# Reading a Nanobody Interface on a VapC Toxin

An aspartate sits on a loop between helices, its negative charge set beside a patch of leucines, alanines and a valine. This is the site we examine on our target, a bacterial VapC family toxin from a type II toxin-antitoxin system. Our binder is a nanobody of 113 residues. No binding measurements enter this discussion; every structure and outcome is predicted.

Target sequence: MKTIAIDASVVLKWYLDDESHGSEALTLLNSFVANEIELVAPALLEYEVISGLIIAQRRGRIPEPTLADAISAFQALNIRMEDISALGLRILFYSKKYDRSAYDAAYLAVAEQVKADFITADRALYNAVHNDLNWVKLIQA

Starting nanobody: DVQLVESGGGLVQPGGSLRLSCAASESFVFSQHVAWYRQGPGEQRELVAVISSKSEDEYADSVKGRFTISRDNAKNMVYLLMSNLRPEDTAVYYCNRVFMFPWGQGTQVTVSS

Residues are numbered sequentially along each chain, without an antibody numbering scheme. The aspartate is the target's Asp17, and at the start it forms hydrogen bonds with the binder's His33 and Ser53, in the binding loops CDR1 and CDR2. The third loop, CDR3, lies against the target's helices. Each trial edits the best design so far and is compared with it.

## CDR2 and CDR1 at the edges of the site

Trial 1. If we make Glu58Ile in CDR2, would you call the result a stronger or weaker binder?

Result: Stronger, by prediction, and the edit is carried forward. The glutamate forms a hydrogen bond with the target's Thr27, whereas isoleucine rests against the target's Ser23 and Leu26. Covering a leucine with a branched hydrocarbon may be worth more than the polar bond. Elsewhere, the binder's Phe28, Gln32 and Lys54 gain contacts with the target's Pro65, Asp17 and Asp18, respectively.

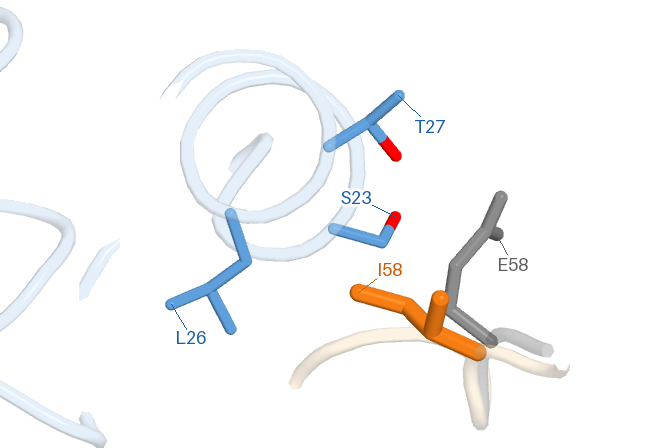
Glu58Ile, with the old side chain in gray, the new one in orange, and the target's Ser23, Leu26 and Thr27 in blue. Dashes in these pictures mark polar contacts in a single prediction; the text counts only contacts that most of the models share.

Trial 2. How would you rate Ser31Phe, in CDR1, for affinity: positive, negative or null?

Result: Negative, the prediction says. The serine only grazes the target's Asp17 and Pro63, and with phenylalanine the binder cannot be placed reliably. A large ring may be hard to accommodate here.

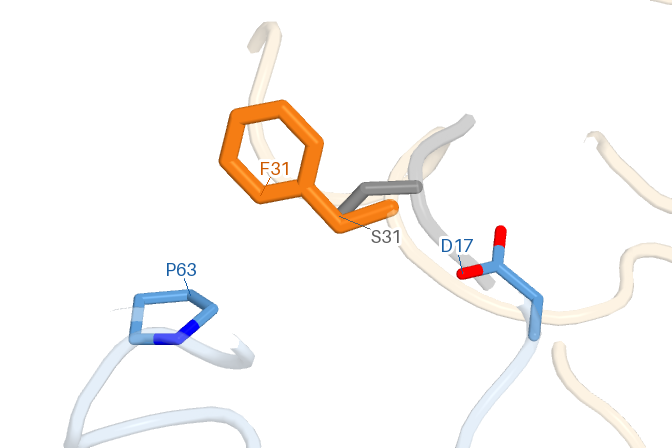
Ser31Phe beside the target's Asp17 and Pro63.

## Opposite the target's aspartates

Trial 3. Weaker or stronger: the binder with Ser53Asp in CDR2 and Arg97Lys in CDR3?

Result: Much weaker, as computed. Beforehand, Ser53 hydrogen-bonds to the target's Asp17, and Arg97 forms a salt bridge with the target's Asp69. Afterward there is no dependable arrangement to inspect. Aspartate facing aspartate suggests repulsion, and lysine lacks arginine's reach and broad charged tip, but we cannot divide the blame.

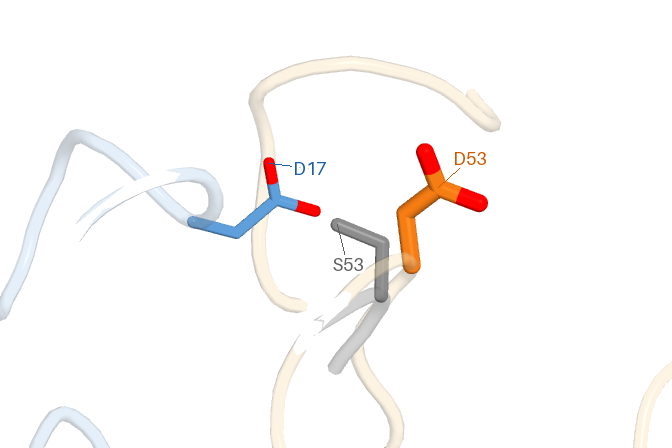
Ser53Asp with the target's Asp17.

Trial 4. Suppose we make Arg97Asp alone. Is that a stronger or weaker binder?

Result: Far weaker, in the prediction. Arginine lies against the target's Asp69 and pairs with its charge, while the variant has no trustworthy placement. The likely cause is that an attraction has become a meeting of like charges.

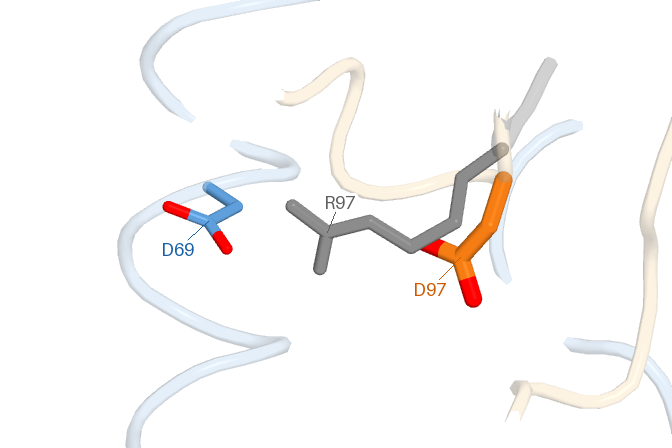
Arg97Asp, with the variant laid onto the earlier design's pose, near the target's Asp69.

## Along CDR2 and across to CDR3

Trial 5. Take Ser52His and Glu56Leu together, both in CDR2. Are they positive, negative or null for affinity?

Result: Strongly negative, as modelled. Ser52 lightly brushes the target's Asp17 and Leu26, and Glu56 just reaches the target's Ser23. With both replaced, the binder's position becomes uncertain. Histidine may crowd its neighbours, though either edit could be responsible.

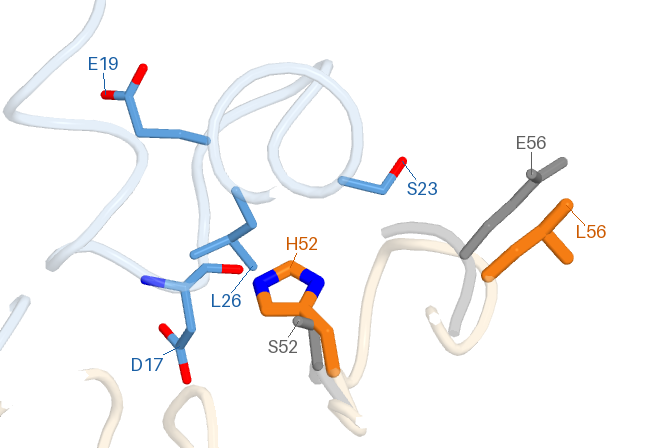
Ser52His and Glu56Leu with the target's Asp17, Glu19, Ser23 and Leu26.

Trial 6. Is the binder weaker or stronger with Ser52Asp alone?

Result: Predicted to be far weaker. Again no convincing complex emerges. Since the serine sits close to the target's Asp17 and Leu26, we can infer that a negative charge suits neither the acidic neighbour nor the oily one.

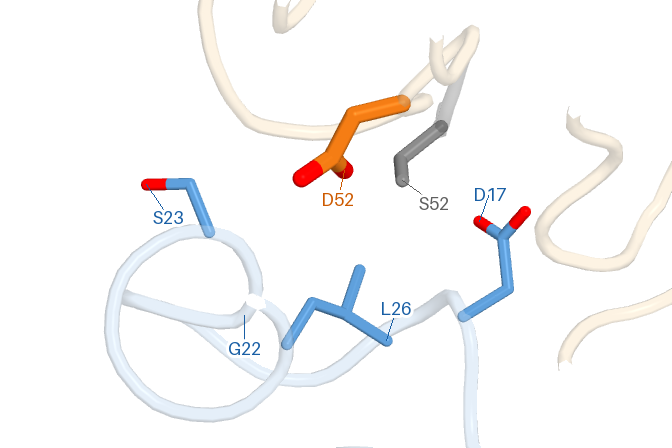
Ser52Asp among the target's Asp17, Gly22, Ser23 and Leu26.

Trial 7. With Ser55Trp in CDR2, would you expect a stronger or weaker binder?

Result: Weaker, by computation. Serine nestles against the target's Gly22 and hydrogen-bonds to its backbone. Tryptophan makes the same kinds of contact with the target's Glu19 instead. Glycine allows a close approach to the main chain, which a small hydroxyl group probably exploits better than a bulky ring. Glu58Ile remains the only edit kept so far.

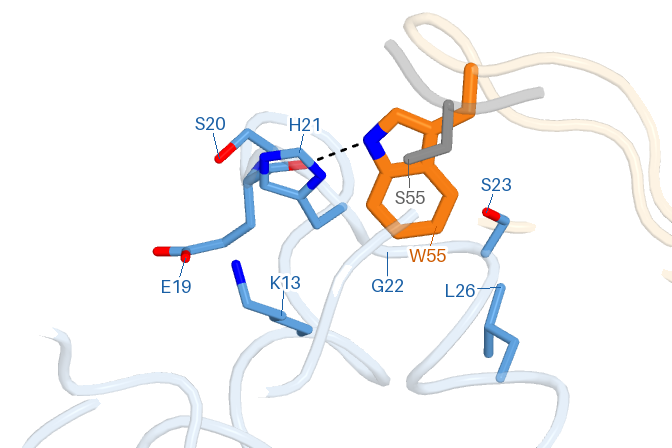
Ser55Trp with nearby target residues, including Glu19, Gly22 and Ser23.

Trial 8. What rating for affinity would you give Glu56Arg in CDR2 plus Phe99Trp in CDR3: positive, negative or null?

Result: Positive, according to the prediction, and both edits are kept. Where glutamate hardly meets the target's Ser23, Arg56 forms a hydrogen bond to it through its own backbone. A positive charge may also suit this acidic stretch of the target. Trp99 keeps phenylalanine's contact with the target's Val33 but drops the one with Leu29. Neither edit is tested alone, so neither can claim the gain.

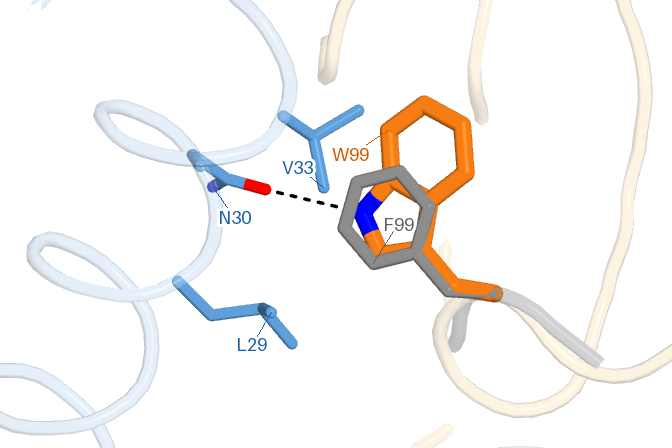
Phe99Trp with the target's Leu29, Asn30 and Val33.

## Around the target's acidic loop

Trial 9. Weaker or stronger: the binder carrying His33Arg in CDR1?

Result: Much weaker, as predicted by the computation. Histidine hydrogen-bonds to the backbone of the target's Lys13 and fits against its Trp14, Asp17 and Leu26. Arginine retains only the Asp17 contact. The binder also loses hydrogen bonds from Ser55 and Arg56, along with Val98's contact with the target's Leu26, suggesting that the longer side chain unsettles the surrounding fit.

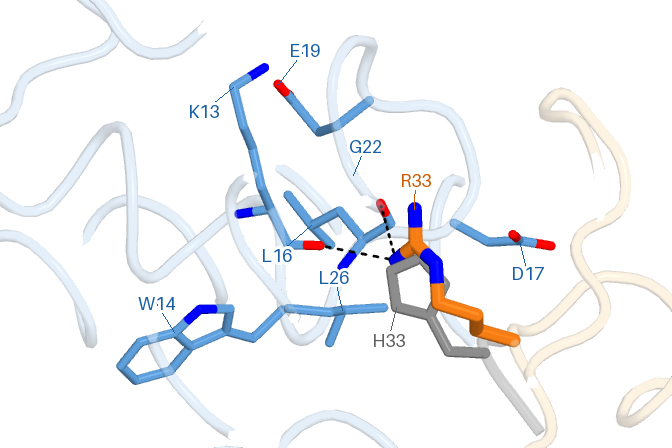
His33Arg amid target residues including Lys13, Trp14, Asp17 and Leu26.

Trial 10. If the edit is Ser55Gly, do we get a stronger or weaker binder?

Result: Far weaker, as computed. Glycine makes no lasting contact, so the bond to the backbone of the target's Gly22 disappears. The binder's His33, Lys54 and Arg56 lose contacts too. Both a larger and a smaller residue give up that bond and fare worse, which points to the serine hydroxyl as the useful feature.

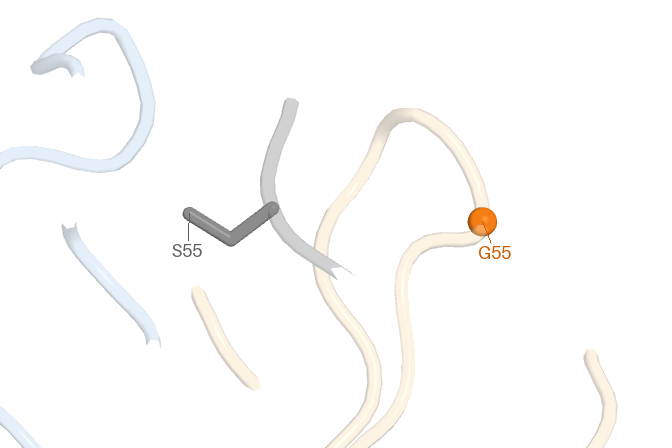
Ser55Gly, with the old binder laid onto the new pose and no target residue close enough to draw.

Trial 11. Would you rate Phe30Asn, in CDR1, as positive, negative or null for affinity?

Result: Positive, by prediction, and Asn30 joins the best design so far. A hydrophobic ring becomes a small polar amide, yet both residues only skim the target's Asp17. The contacts do not explain this gain.

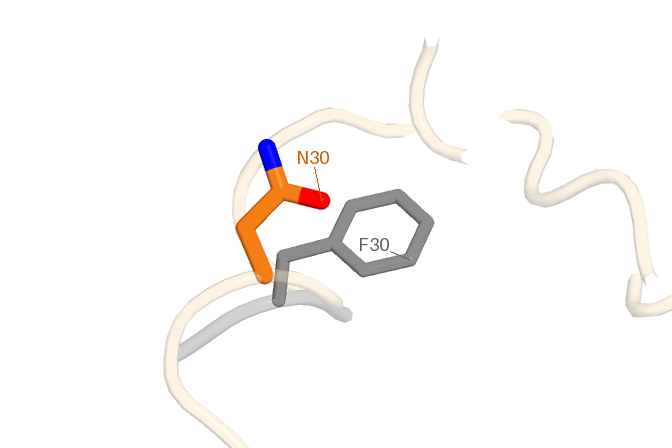
Phe30Asn, with no target residue near enough to be shown.

## The helical face and the neighbouring loop

Trial 12. Does Met100Arg, in CDR3, leave the binder weaker or stronger?

Result: Much weaker, as modelled. In the best design so far, methionine has only a glancing contact with the target's Ala73. Arginine comes just within reach of the target's Asp69 but forms no salt bridge. An unpaired charge may be costly here, although such faint contacts hardly account for so large a loss.

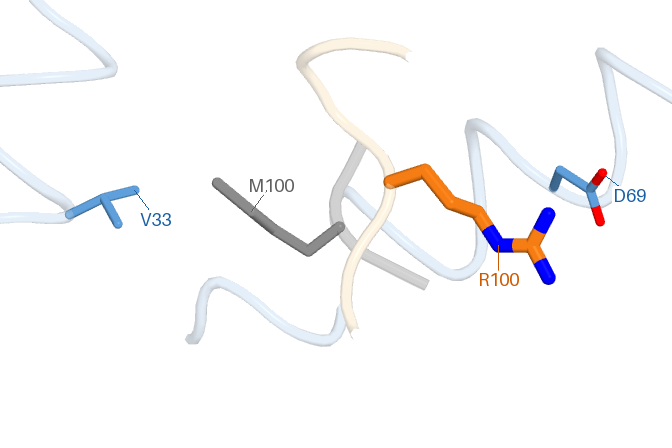
Met100Arg with the target's Val33 and Asp69.

Trial 13. If we make His33Arg again, now with Asn30 in the binder, would you call it stronger or weaker?

Result: Predicted to be far weaker again. This time arginine forms a salt bridge with the target's Asp17, bonds to the backbone of its Leu16 and touches its Leu26. The binder's Gln44 even gains a hydrogen bond to the target's Asn35. But histidine's contacts with the target's Lys13 and Trp14 are still missing, and the binder's Phe28 and Ser55 lose packing. A new charge pair apparently cannot replace the fit of the compact ring.

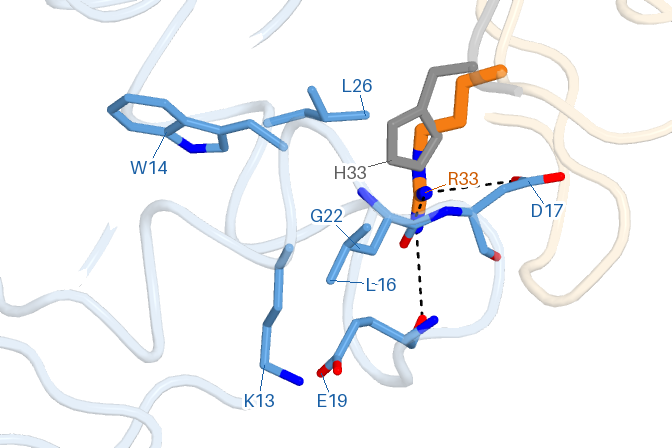
His33Arg with target residues including Lys13, Trp14, Leu16, Asp17 and Leu26.

Trial 14. Is Ile58His, in CDR2, positive, negative or null for affinity?

Result: Strongly negative, the computation says. Histidine stays against the target's Ser23 but lets go of its Leu26. The binder's Val50 picks up that leucine, while His33 trades the target's Lys13 and Trp14 for a backbone hydrogen bond to Asp17. Neither glutamate nor histidine at position 58 packs against Leu26, which supports the case for a nonpolar side chain there.

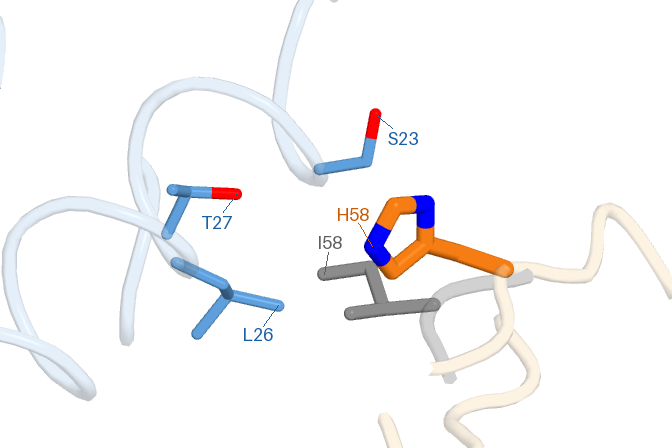
Ile58His beside the target's Ser23, Leu26 and Thr27.

Trial 15. Weaker or stronger: the binder with Ser31Ile in CDR1?

Result: Far weaker, by prediction. Either residue scarcely reaches the target's Asp17, but the surroundings shift. The binder's Asn30 replaces Phe28 against the target's Pro63, Gln32 loses its backbone bond to Asp17, and Ser55 stops packing against the target's Gly22. Taken with the phenylalanine trial, this suggests that hydrophobic bulk at position 31 disturbs how the loop sits.

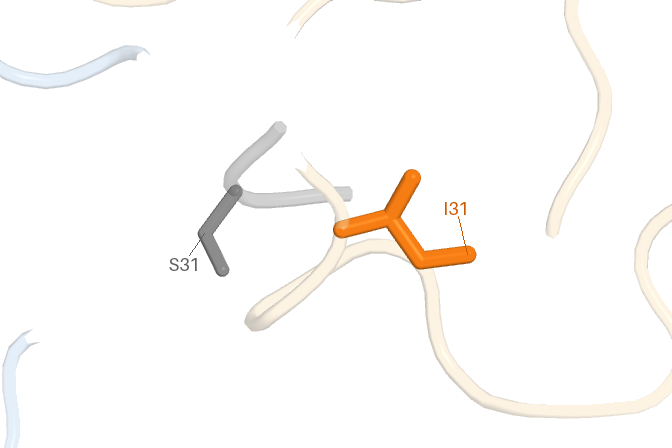
Ser31Ile, with the old binder laid onto the new pose and no target residue within drawing distance.

Trial 16. Make Phe101Leu in CDR3. Would you call that a stronger or weaker binder?

Result: Weaker, as modelled. Phenylalanine rests on the target's Ala76, while leucine finds no consistent partner. The binder's Trp99 gains a hydrogen bond to the target's Asn30, seemingly too little to compensate. Alanine projects so little from its helix that reaching it may take the larger ring.

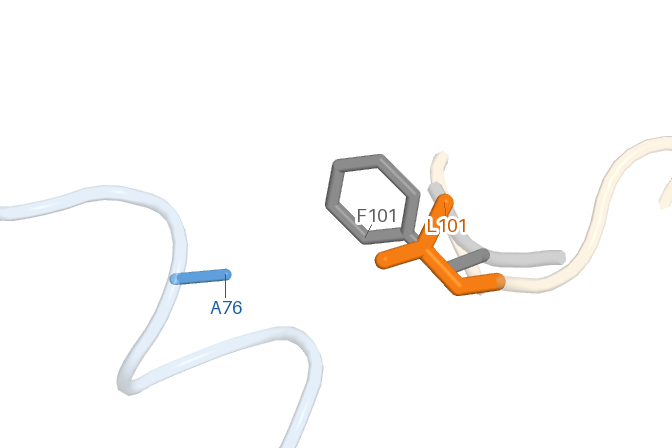
Phe101Leu with the target's Ala76.

## CDR2 beside the target's Asp17

Trial 17. How do you rate Ser52Leu for affinity: positive, negative or null?

Result: Negative, in the prediction. Leucine lies against the target's Gly22 and Leu26, a fuller contact than serine manages, and the binder's Lys54 reaches the target's Glu19. However, the binder's Ser53 loses its backbone bond to the target's Asp17, and Arg56 loses its packing against the target's Ser23. Every replacement tried at position 52 is larger than serine, so limited room is a plausible common thread.

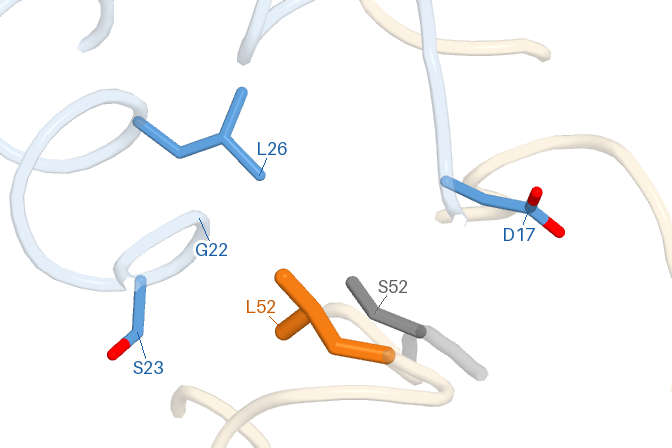
Ser52Leu among the target's Asp17, Gly22, Ser23 and Leu26.

Trial 18. Is the binder with Ser53Asn weaker or stronger?

Result: Stronger, as computed, and the edit is kept. Serine bonds to the target's Asp17 through both backbone and side chain. Asparagine gives up the backbone bond, keeps a side-chain bond and adds packing against the aspartate. A neutral amide can donate a hydrogen bond to a carboxylate, which may explain why it suits a position where aspartate, tried only alongside Arg97Lys, accompanies a large loss.

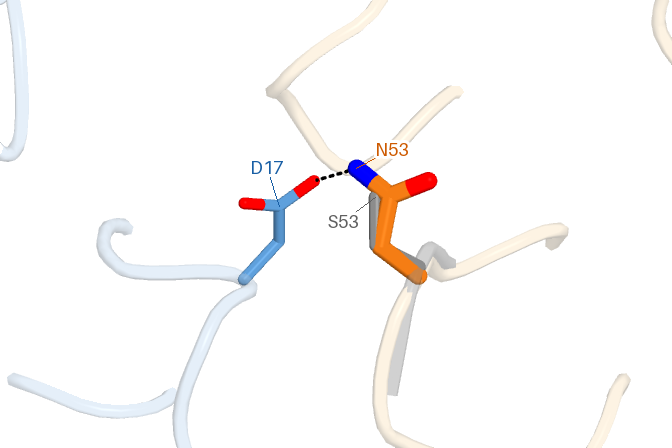
Ser53Asn with the target's Asp17.

## The whole interface

The best design overall carries Phe30Asn, Ser53Asn, Glu56Arg, Glu58Ile and Phe99Trp. It is predicted to be far better than the starting nanobody, and its interface is modelled with confidence.

Final nanobody: DVQLVESGGGLVQPGGSLRLSCAASESFVNSQHVAWYRQGPGEQRELVAVISNKSRDIYADSVKGRFTISRDNAKNMVYLLMSNLRPEDTAVYYCNRVWMFPWGQGTQVTVSS

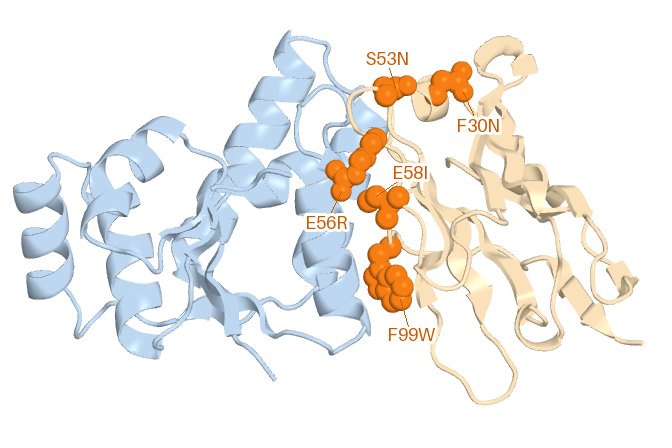
The whole final complex, with the target in pale blue, the binder in pale orange and the side chains that differ from the start as orange spheres.

So what does this target want from a binder? Around its acidic loop, the predictions favor compact hydrogen-bonding side chains: His33 against the target's Lys13 backbone and Trp14, Asn53 at its Asp17, and Ser55 at its Gly22 backbone. They also favor Arg97 opposite the target's Asp69. Arg56, which arrives together with Trp99, forms a salt bridge with the target's Glu24 in the final model.

On the helices, the favored design offers nonpolar surfaces. The binder's Ile58 and Val98 cover the target's Leu26, Trp99 meets its Val33, Met100 lies against its Tyr15, Asp69 and Ala70, and Phe101 reaches its Ala76.

At the margins, the predictions favor small serines at binder positions 31 and 52 and, for unclear reasons, asparagine at 30. They argue against placing acids opposite the target's aspartates, putting arginine at 33 or 100, and adding bulk that wins a local contact at the expense of the hydrogen bonds around it.